# Substitutions in a minibinder against a cis-CaaD-like tautomerase domain protein

The target was a tautomerase cis-CaaD-like domain-containing protein from Actinomycetes.

Target sequence: MPFWRIHHPVGAYTDQDKEDFAKAITARYAAEMPAFYCDVFFYEVEKRNAFRGGEAVDNFVRLQVEHIARAIDGKVMQEFIMDMLTETIRPWLDGRGHDWEMSIGEMPAELWRVDGLTPPPFRSPAEKRWMKDNKSSPYDWTETVGLNADGQIVGLVDPRG

Starting binder: GFIDRLNVTDEDDRKTVRDAILDFGDEVVKLRDTNGGAVKEKILDAMLVALQKIVKVLSEDDFKKAKKVLEGIDAAIFAGDDNAGEEYLNR

Predicted complex (target, then binder):
């Protein structure tokens, strides 16, 4: 589940900018997972409440991203993903003349709940329904044959986690 | 045969399991013969399709057995045994 926390100066983005920015971010993930897994939060920061190098700043955007990553590691794939995300977001960052910094943290798939449910395995019938409906819903264990975070076939997952 | 070692007595369910295993074997032969850069991923997809078809008619233990059979069929076909699907069913 991608969770984007975007700290930005008060007045940097209109309501329409935030909608367009959040939609652009979501579109990068929606082909591979339910769109509602992508959460984007905007945090307005008053002048004198943000510092870089010990100096107060009023033109800086900080993006903290959390991913539940699949088991694809390596410098080549990391560079590809970082380049793709960077190009997606530039129109609202240096394309607006803002200084900015982004980092991605990876989280264990096992430490994740969606509306109180264990998220169904990737490519399982339950996940396909969540993608189609763009929301969570209860499922039974026969709907859970899919992939775990390491790309291994799993099934018989109890949703009541 | 393999189906007889499972706890599946309904004849339609037995046919579902047999057909899914044979269809998987046929698909792996096709994928081997049309080799591309993503053949391992396509075999994984074929295995998911087969297991998703049969999970409702298998116990947890039988599901684990069926998964091992599909893995064996895959390995045997890549070793040159085009009939592995039927052979594993008859073991």
């Amino acid at each position: 589940m991608p969770f984007w926390r975007i700290h930005h100066p008060v007045g940097a983005y209109t309501d329409q900018d935030k909608e367009d920015f959040a939609k652009a971010i979501t579109a990068r993930y929606a082909a591979e997972m339910p769109a509602f897994y992508c959460d984007v939060f905007f945090y307005e920061v008053e002048k004198r409440n943000a510092f870089r190098g010990g100096e107060a700043v009023d033109n800086f955007v900080r993006l903290q991203v959390e991913h539940i990553a699949r088991a694809i590691d390596g410098k080549v794939m990391q560079e590809f993903i970082m380049d793709m995300l960077t190009e997606t977001i530039r129109p609202w960052l240096d394309g607006r003349g803002h200084d900015w910094e982004m980092s991605i943290g990876e989280m264990p798939a096992e430490l994740w709940r969606v509306d109180g449910l264990t998220p169904p395995p990737f490519r399982s019938p339950a996940e396909k329904r969540w993608m189609k409906d763009n929301k969570s819903s209860p499922y039974d264990w026969t709907e859970t044959v899919g992939l775990n975070a390491d790309g291994q076939i799993v099934g018989l997952v109890d949703p009541r986690g | 045969g393999f189906i007889d070692r499972l706890n599946v007595t309904d004849e339609d369910d037995r046919k579902t399991v047999r057909d899914a295993i044979l269809d998987f074997g046929d698909e792996v032969v096709k994928l081997r013969d049309t080799n591309g850069g993503a053949v391992k991923e396509k075999i994984l997809d074929a295995m998911l399709v087969a297991l998703q078809k049969i999970v409702k008619v298998l116990s947890e233990d039988d599901f684990k057995k069926a998964k091992k059979v599909l893995e064996g069929i895959d390995a045997a076909i890549f070793a040159g045994d085009d009939n592995a699907g039927e052979e594993y069913l008859n073991r």

Every structure and binding change here was predicted by computation, not measured.

## Step 1

Binder leucine 44 went to phenylalanine and glutamine 52 to glycine, both in helix 3. Leu44 had rested against target Leu147 and Ile153, while Gln52 had hydrogen-bonded to the target backbone at Arg123 and Val145. Predicted binding was far weaker, and no reliable complex emerged. Glycine removes the side-chain amide and tends to destabilize helices, which may have contributed.

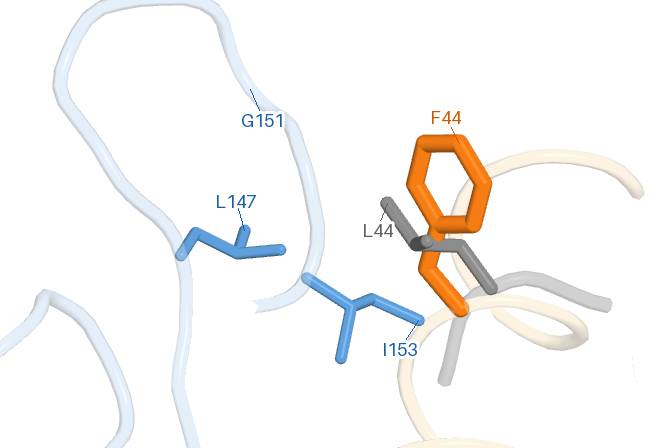
Leucine 44 to phenylalanine, with the old side chain gray, the new one orange, and target Leu147, Gly151 and Ile153 blue. In every panel, a dashed line is a polar contact in that particular model; the text counts only contacts that most of the models share.

## Step 2

This step changed aspartate 45 to tryptophan in helix 3 and lysine 56 to serine in the following loop. Asp45 had formed a salt bridge with target Arg123, and Lys56 had touched target Thr142. The calculation strongly disfavored the pair. The binder's placement became uncertain, perhaps partly because the charge pairing was gone.

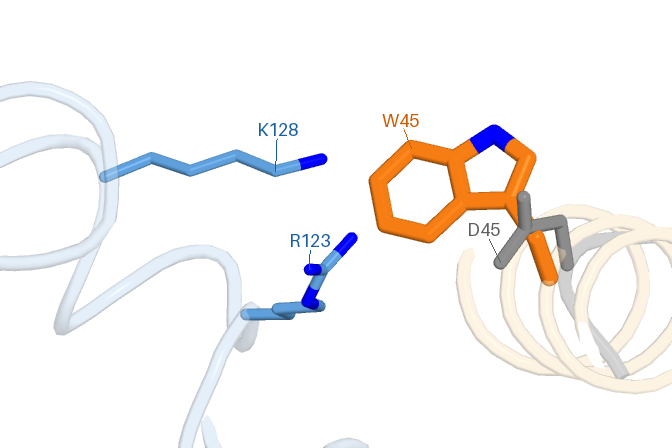
Aspartate 45 to tryptophan, with target Arg123 and Lys128.

## Step 3

Lysine 56, the loop residue against target Thr142, went to phenylalanine alone. This was predicted to diminish binding greatly. There was no dependable pose to explain why, though a rigid aromatic ring may suit this loop less than a flexible, polar side chain.

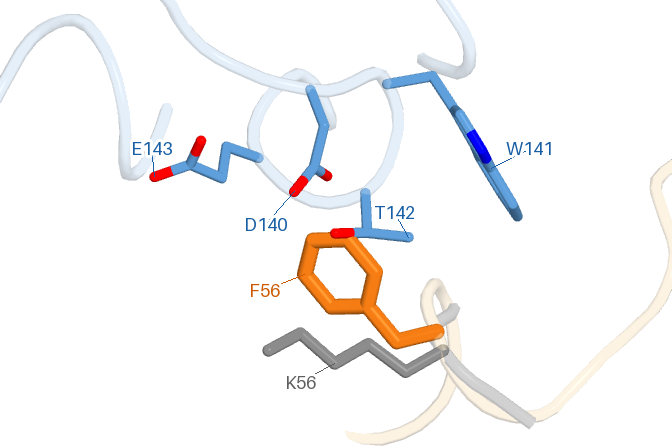
Lysine 56 to phenylalanine, overlaid on the reference pose beside target Asp140, Trp141, Thr142 and Glu143.

## Step 4

Leucine 51 to tyrosine in helix 3 was paired with glutamate 60 to tryptophan in helix 4. The original residues had contacted target Ile153 and Leu156, respectively. Predicted binding fell sharply, leaving the docking unresolved. Two large aromatics may have crowded the interface, but their effects could not be separated.

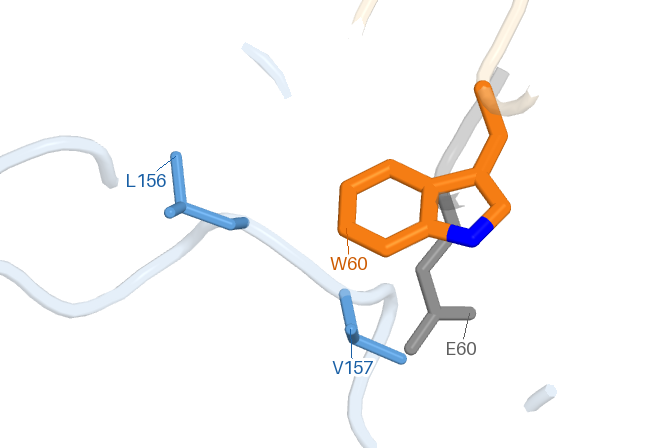
Glutamate 60 to tryptophan, near target Leu156 and Val157.

## Step 5

Leucine 51 again went to tyrosine, now with lysine 56 to glutamine, altering the partners of target Ile153 and Thr142. The variant was disfavored by the calculation, though less severely than the previous one. No trustworthy contacts emerged. Since both variants carried Tyr51, the earlier Trp60 was probably more costly than Gln56.

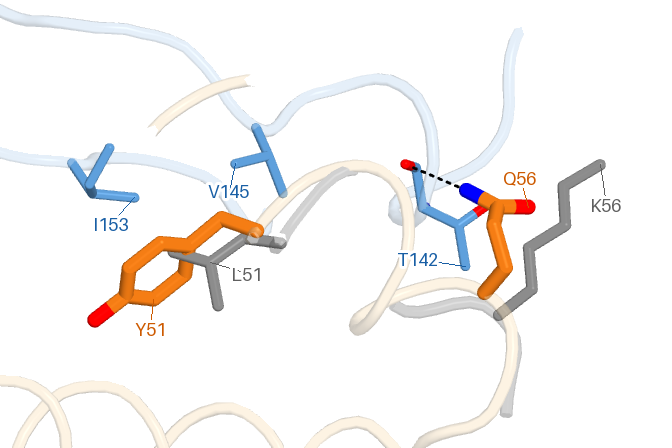
Leucine 51 to tyrosine and lysine 56 to glutamine, with target Thr142, Val145 and Ile153.

## Step 6

Leucine 44 to phenylalanine was tested alone, at the contact with target Leu147 and Ile153. Predicted binding was weaker, with no well-defined pose. The ring probably fitted this spot poorly, and the larger loss in step 1 suggested that Gly52 had done additional harm.

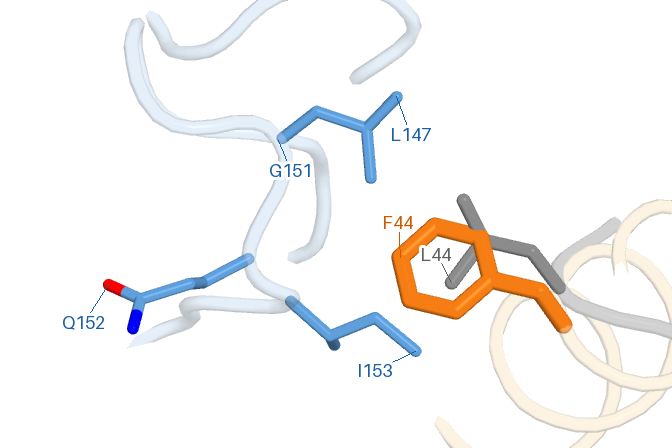
Leucine 44 to phenylalanine, beside target Leu147, Gly151, Gln152 and Ile153.

## Step 7

Leucine 51, which lay against target Ile153, was changed to tryptophan. The substitution was predicted to diminish binding. The binder could not be placed reliably, possibly because the indole needed more room than this site offered.

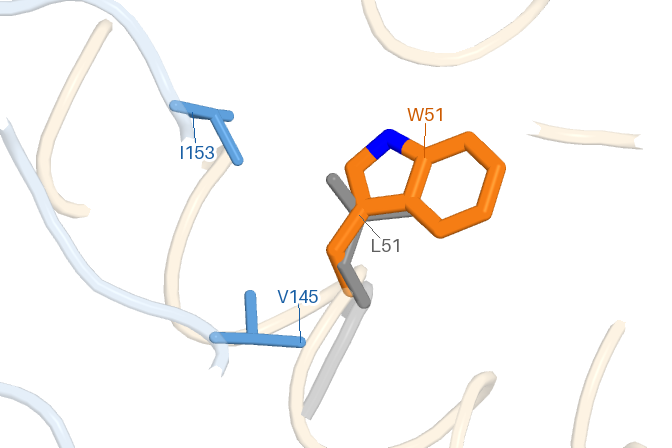
Leucine 51 to tryptophan, with target Val145 and Ile153.

## Step 8

Next came leucine 51 to valine and lysine 56 to arginine, at the contacts with target Ile153 and Thr142. The calculation disfavored them and settled on no clear complex. Arginine preserved the charge, so valine's shorter reach and lower helix propensity were plausible causes, although neither substitution was isolated.

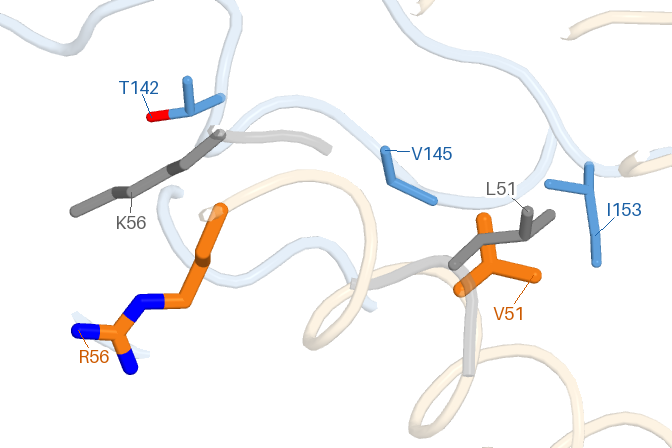
Leucine 51 to valine and lysine 56 to arginine, near target Thr142, Val145 and Ile153.

## Step 9

Aspartate 45, the salt-bridge partner of target Arg123, went to tyrosine. Predicted binding was much weaker, and the pose was unreliable. Together with step 2, this suggested that an aromatic ring could not replace a small carboxylate beside that arginine.

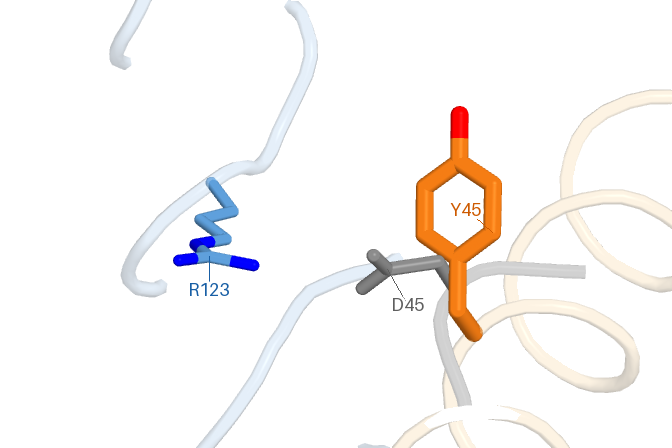
Aspartate 45 to tyrosine, with target Arg123.

## Step 10

Leucine 51 to isoleucine changed the branching of the side chain touching target Ile153. Binding was predicted to weaken.

Ile51 reached target Val145 as well as Ile153. Elsewhere, binder Glu41 and Leu48 gained contacts with target Arg123, Glu60 shifted from target Leu156 to Trp141, and Lys67 left target Ile153. These exchanges did not clearly explain the loss, but position 51 appeared to prefer leucine's particular shape.

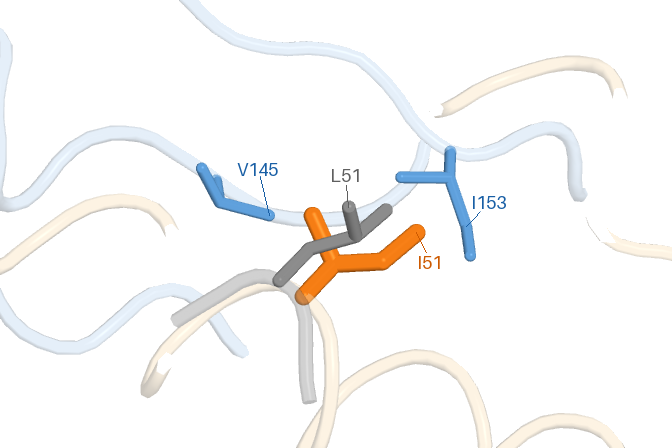
Leucine 51 to isoleucine, beside target Val145 and Ile153.

## Step 11

Leucine 48 went to threonine and lysine 67 to glutamine. From helix 3, Leu48 had nestled among target Val145, Gly146, Leu147 and Ile153, while Lys67 had reached Ile153 from helix 4. The pair was heavily disfavored by the calculation, with no credible pose. A short, polar threonine probably covered the hydrophobic patch poorly, though Gln67 may also have mattered.

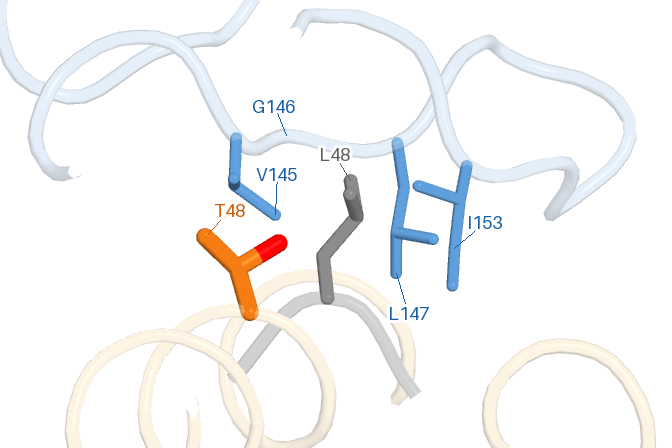
Leucine 48 to threonine, with target Val145, Gly146, Leu147 and Ile153.

## Step 12

Lysine 67 to alanine shortened the helix 4 side chain that had leaned on target Ile153. Predicted binding was stronger, and this variant replaced the starting design as the reference.

Ala67 made no consistent target contact. Binder Glu41 formed a salt bridge with target Arg123, which Leu48 now touched too. Gln52 moved its hydrogen bonds from the target backbone at Arg123 and Val145 to Thr142, and Glu60 drew away from target Leu156. The benefit was probably indirect, perhaps through alanine's preference for helices. The new Arg123 contacts were not a sufficient explanation, having also appeared in step 10.

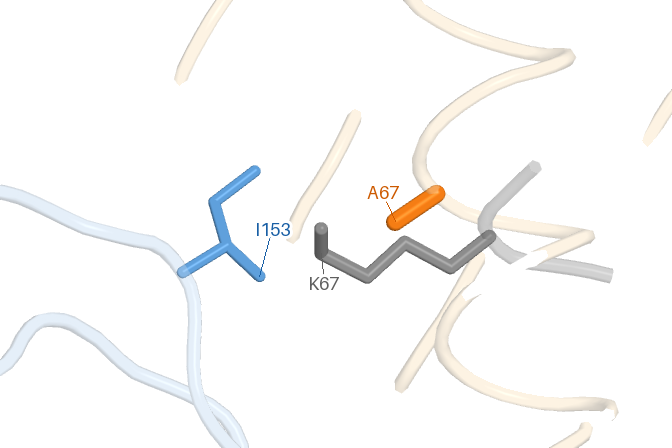
Lysine 67 to alanine, near target Ile153.

## Step 13

With Ala67 in place, leucine 44 and glutamate 60 both went to arginine. Leu44 had contacted target Leu147 and Ile153, whereas Glu60 had only grazed target Leu156. The calculation favored the combination, which became the reference.

Arg44 kept both of leucine's contacts and hydrogen-bonded to the backbone of target Gly151, although it sat near the like charge of target Arg123. Arg60 lay against target Trp141 and Leu156, and binder Phe63 also reached Trp141. Gln52 recovered its original backbone bonds but left target Pro125, while the Glu41 salt bridge and Leu51's contact with target Ile153 disappeared. Long side chains with nonpolar stems and polar tips may have suited these sites, but neither arginine could be credited alone.

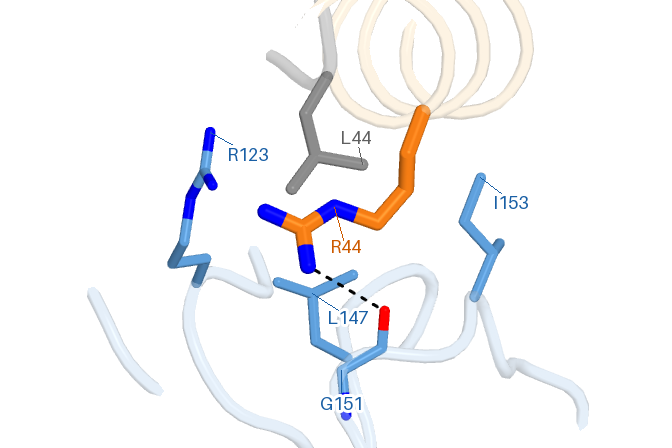
Leucine 44 to arginine, with target Arg123, Leu147, Gly151 and Ile153.

## Step 14

Aspartate 45 went to asparagine and valine 55 to alanine, both in helix 3. Asp45 had paired with target Arg123, and Val55 had sat against target Trp141, Thr142 and Val145. Predicted binding dropped far below the reference.

Asn45 held Arg123 by a hydrogen bond only, and Ala55 touched just Thr142. Losing both charge pairing and nonpolar coverage likely outweighed the regained contacts of Leu51 with target Ile153 and Gln52 with target Pro125.

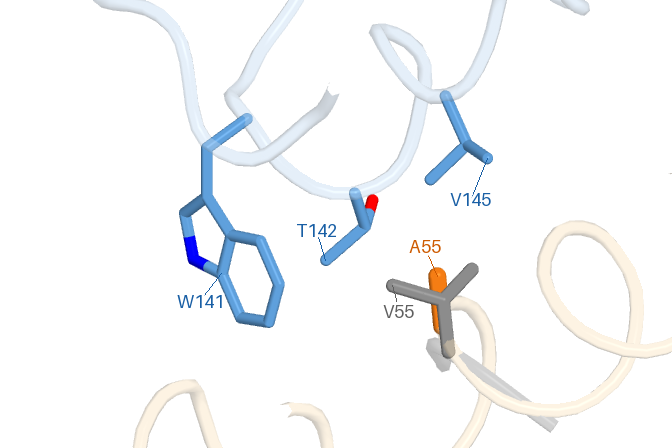
Valine 55 to alanine, beside target Trp141, Thr142 and Val145.

## Step 15

Leucine 48, by then touching target Arg123, Val145, Gly146, Leu147 and Ile153, went to phenylalanine. A large loss of binding was predicted, and no convincing complex formed. Alongside the threonine variant, this suggested that the site needed leucine's size and shape as well as its hydrophobicity.

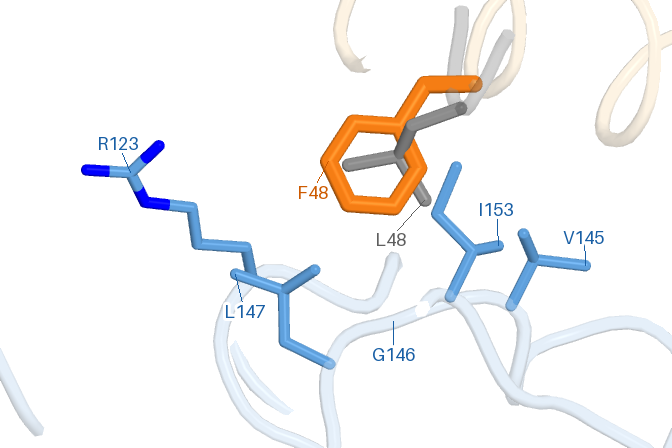
Leucine 48 to phenylalanine, among target Arg123, Val145, Gly146, Leu147 and Ile153.

## Step 16

Arginine 44 went to lysine, and alanine 67 returned to lysine. Arg44 had engaged target Leu147, Gly151 and Ile153 close to Arg123, while Ala67 had lacked a stable partner. These substitutions were predicted to boost binding and were carried forward with Arg60.

Lys44 kept the Gly151 backbone bond and Ile153 contact, gave up Leu147, and no longer placed its charge near Arg123. Lys67 touched Ile153 and now hydrogen-bonded to its backbone, and binder Leu51 rejoined that residue. Reduced repulsion and the added bond were both plausible contributors. Given step 12, the value of Lys67 may have depended on its surroundings.

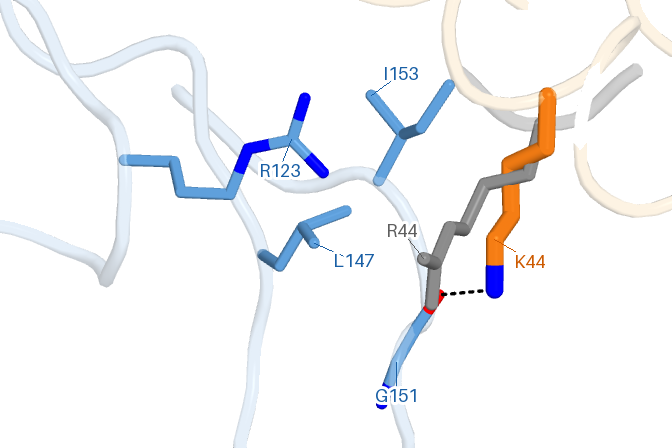
Arginine 44 to lysine, with target Arg123, Leu147, Gly151 and Ile153.

## Step 17

Glutamine 52 went to tryptophan, and lysine 64 in helix 4 to arginine. Gln52 had bonded to the target backbone at Arg123 and Val145 and touched Pro125, while Lys64 had contacted target Leu156. The calculation strongly disfavored this variant.

Arg64 kept its partner, and Trp52 retained the Pro125 contact and Val145 bond but lost the Arg123 bond. Binder Lys44 traded target Gly151 and Ile153 for the backbone of Ala149, and binder Met47 also left Ile153. The bulky indole may have displaced helix 3, at a cost not offset by new contacts from Phe24 to target Ile153 and Glu41 to target Arg123.

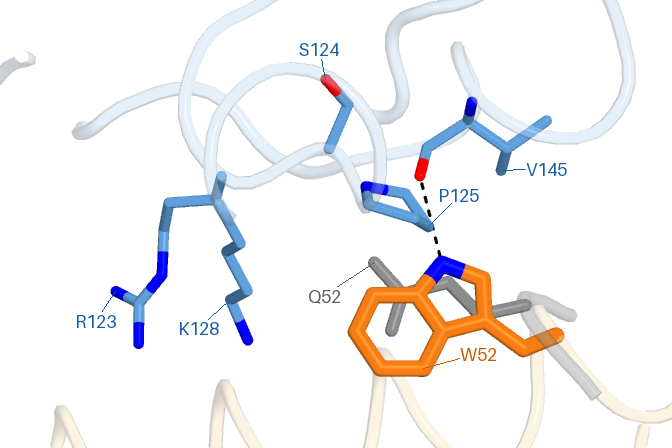
Glutamine 52 to tryptophan, near target Arg123, Ser124, Pro125, Lys128 and Val145.

## What the predictions favored

The best design came from step 16: GFIDRLNVTDEDDRKTVRDAILDFGDEVVKLRDTNGGAVKEKIKDAMLVALQKIVKVLSRDDFKKAKKVLEGIDAAIFAGDDNAGEEYLNR

Its net substitutions were leucine 44 to lysine and glutamate 60 to arginine. Predicted binding was far stronger than at the start, with a confidently modelled interface.

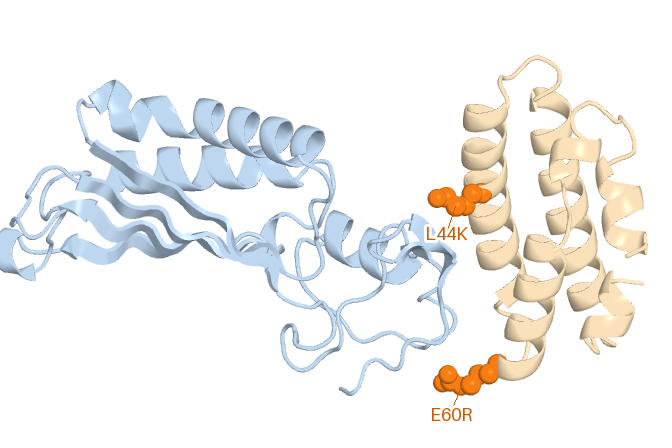
The final complex, with the target pale blue, the binder pale orange, and side chains differing from the start as orange spheres.

The predictions favored a closely fitted nonpolar face on helices 3 and 4. Binder Met47, Leu48 and Leu51 gathered around target Ile153, while Val55 and Phe63 covered target Trp141 and Val145. Leucine was preferred over every alternative tried at 48 and 51.

Around that face, they favored a small acid at 45 for target Arg123 and glutamine at 52 for backbone hydrogen bonds. Long, basic side chains completed the interface: Lys44 and Lys67 bonded to the target backbone, Arg60 and Lys64 met target Leu156, and lysine stayed at loop position 56.

The changes to avoid were new aromatics at the interface, which were disfavored in every variant containing one, and probably also neutralizing Asp45 or shrinking Leu48, Gln52 or Val55.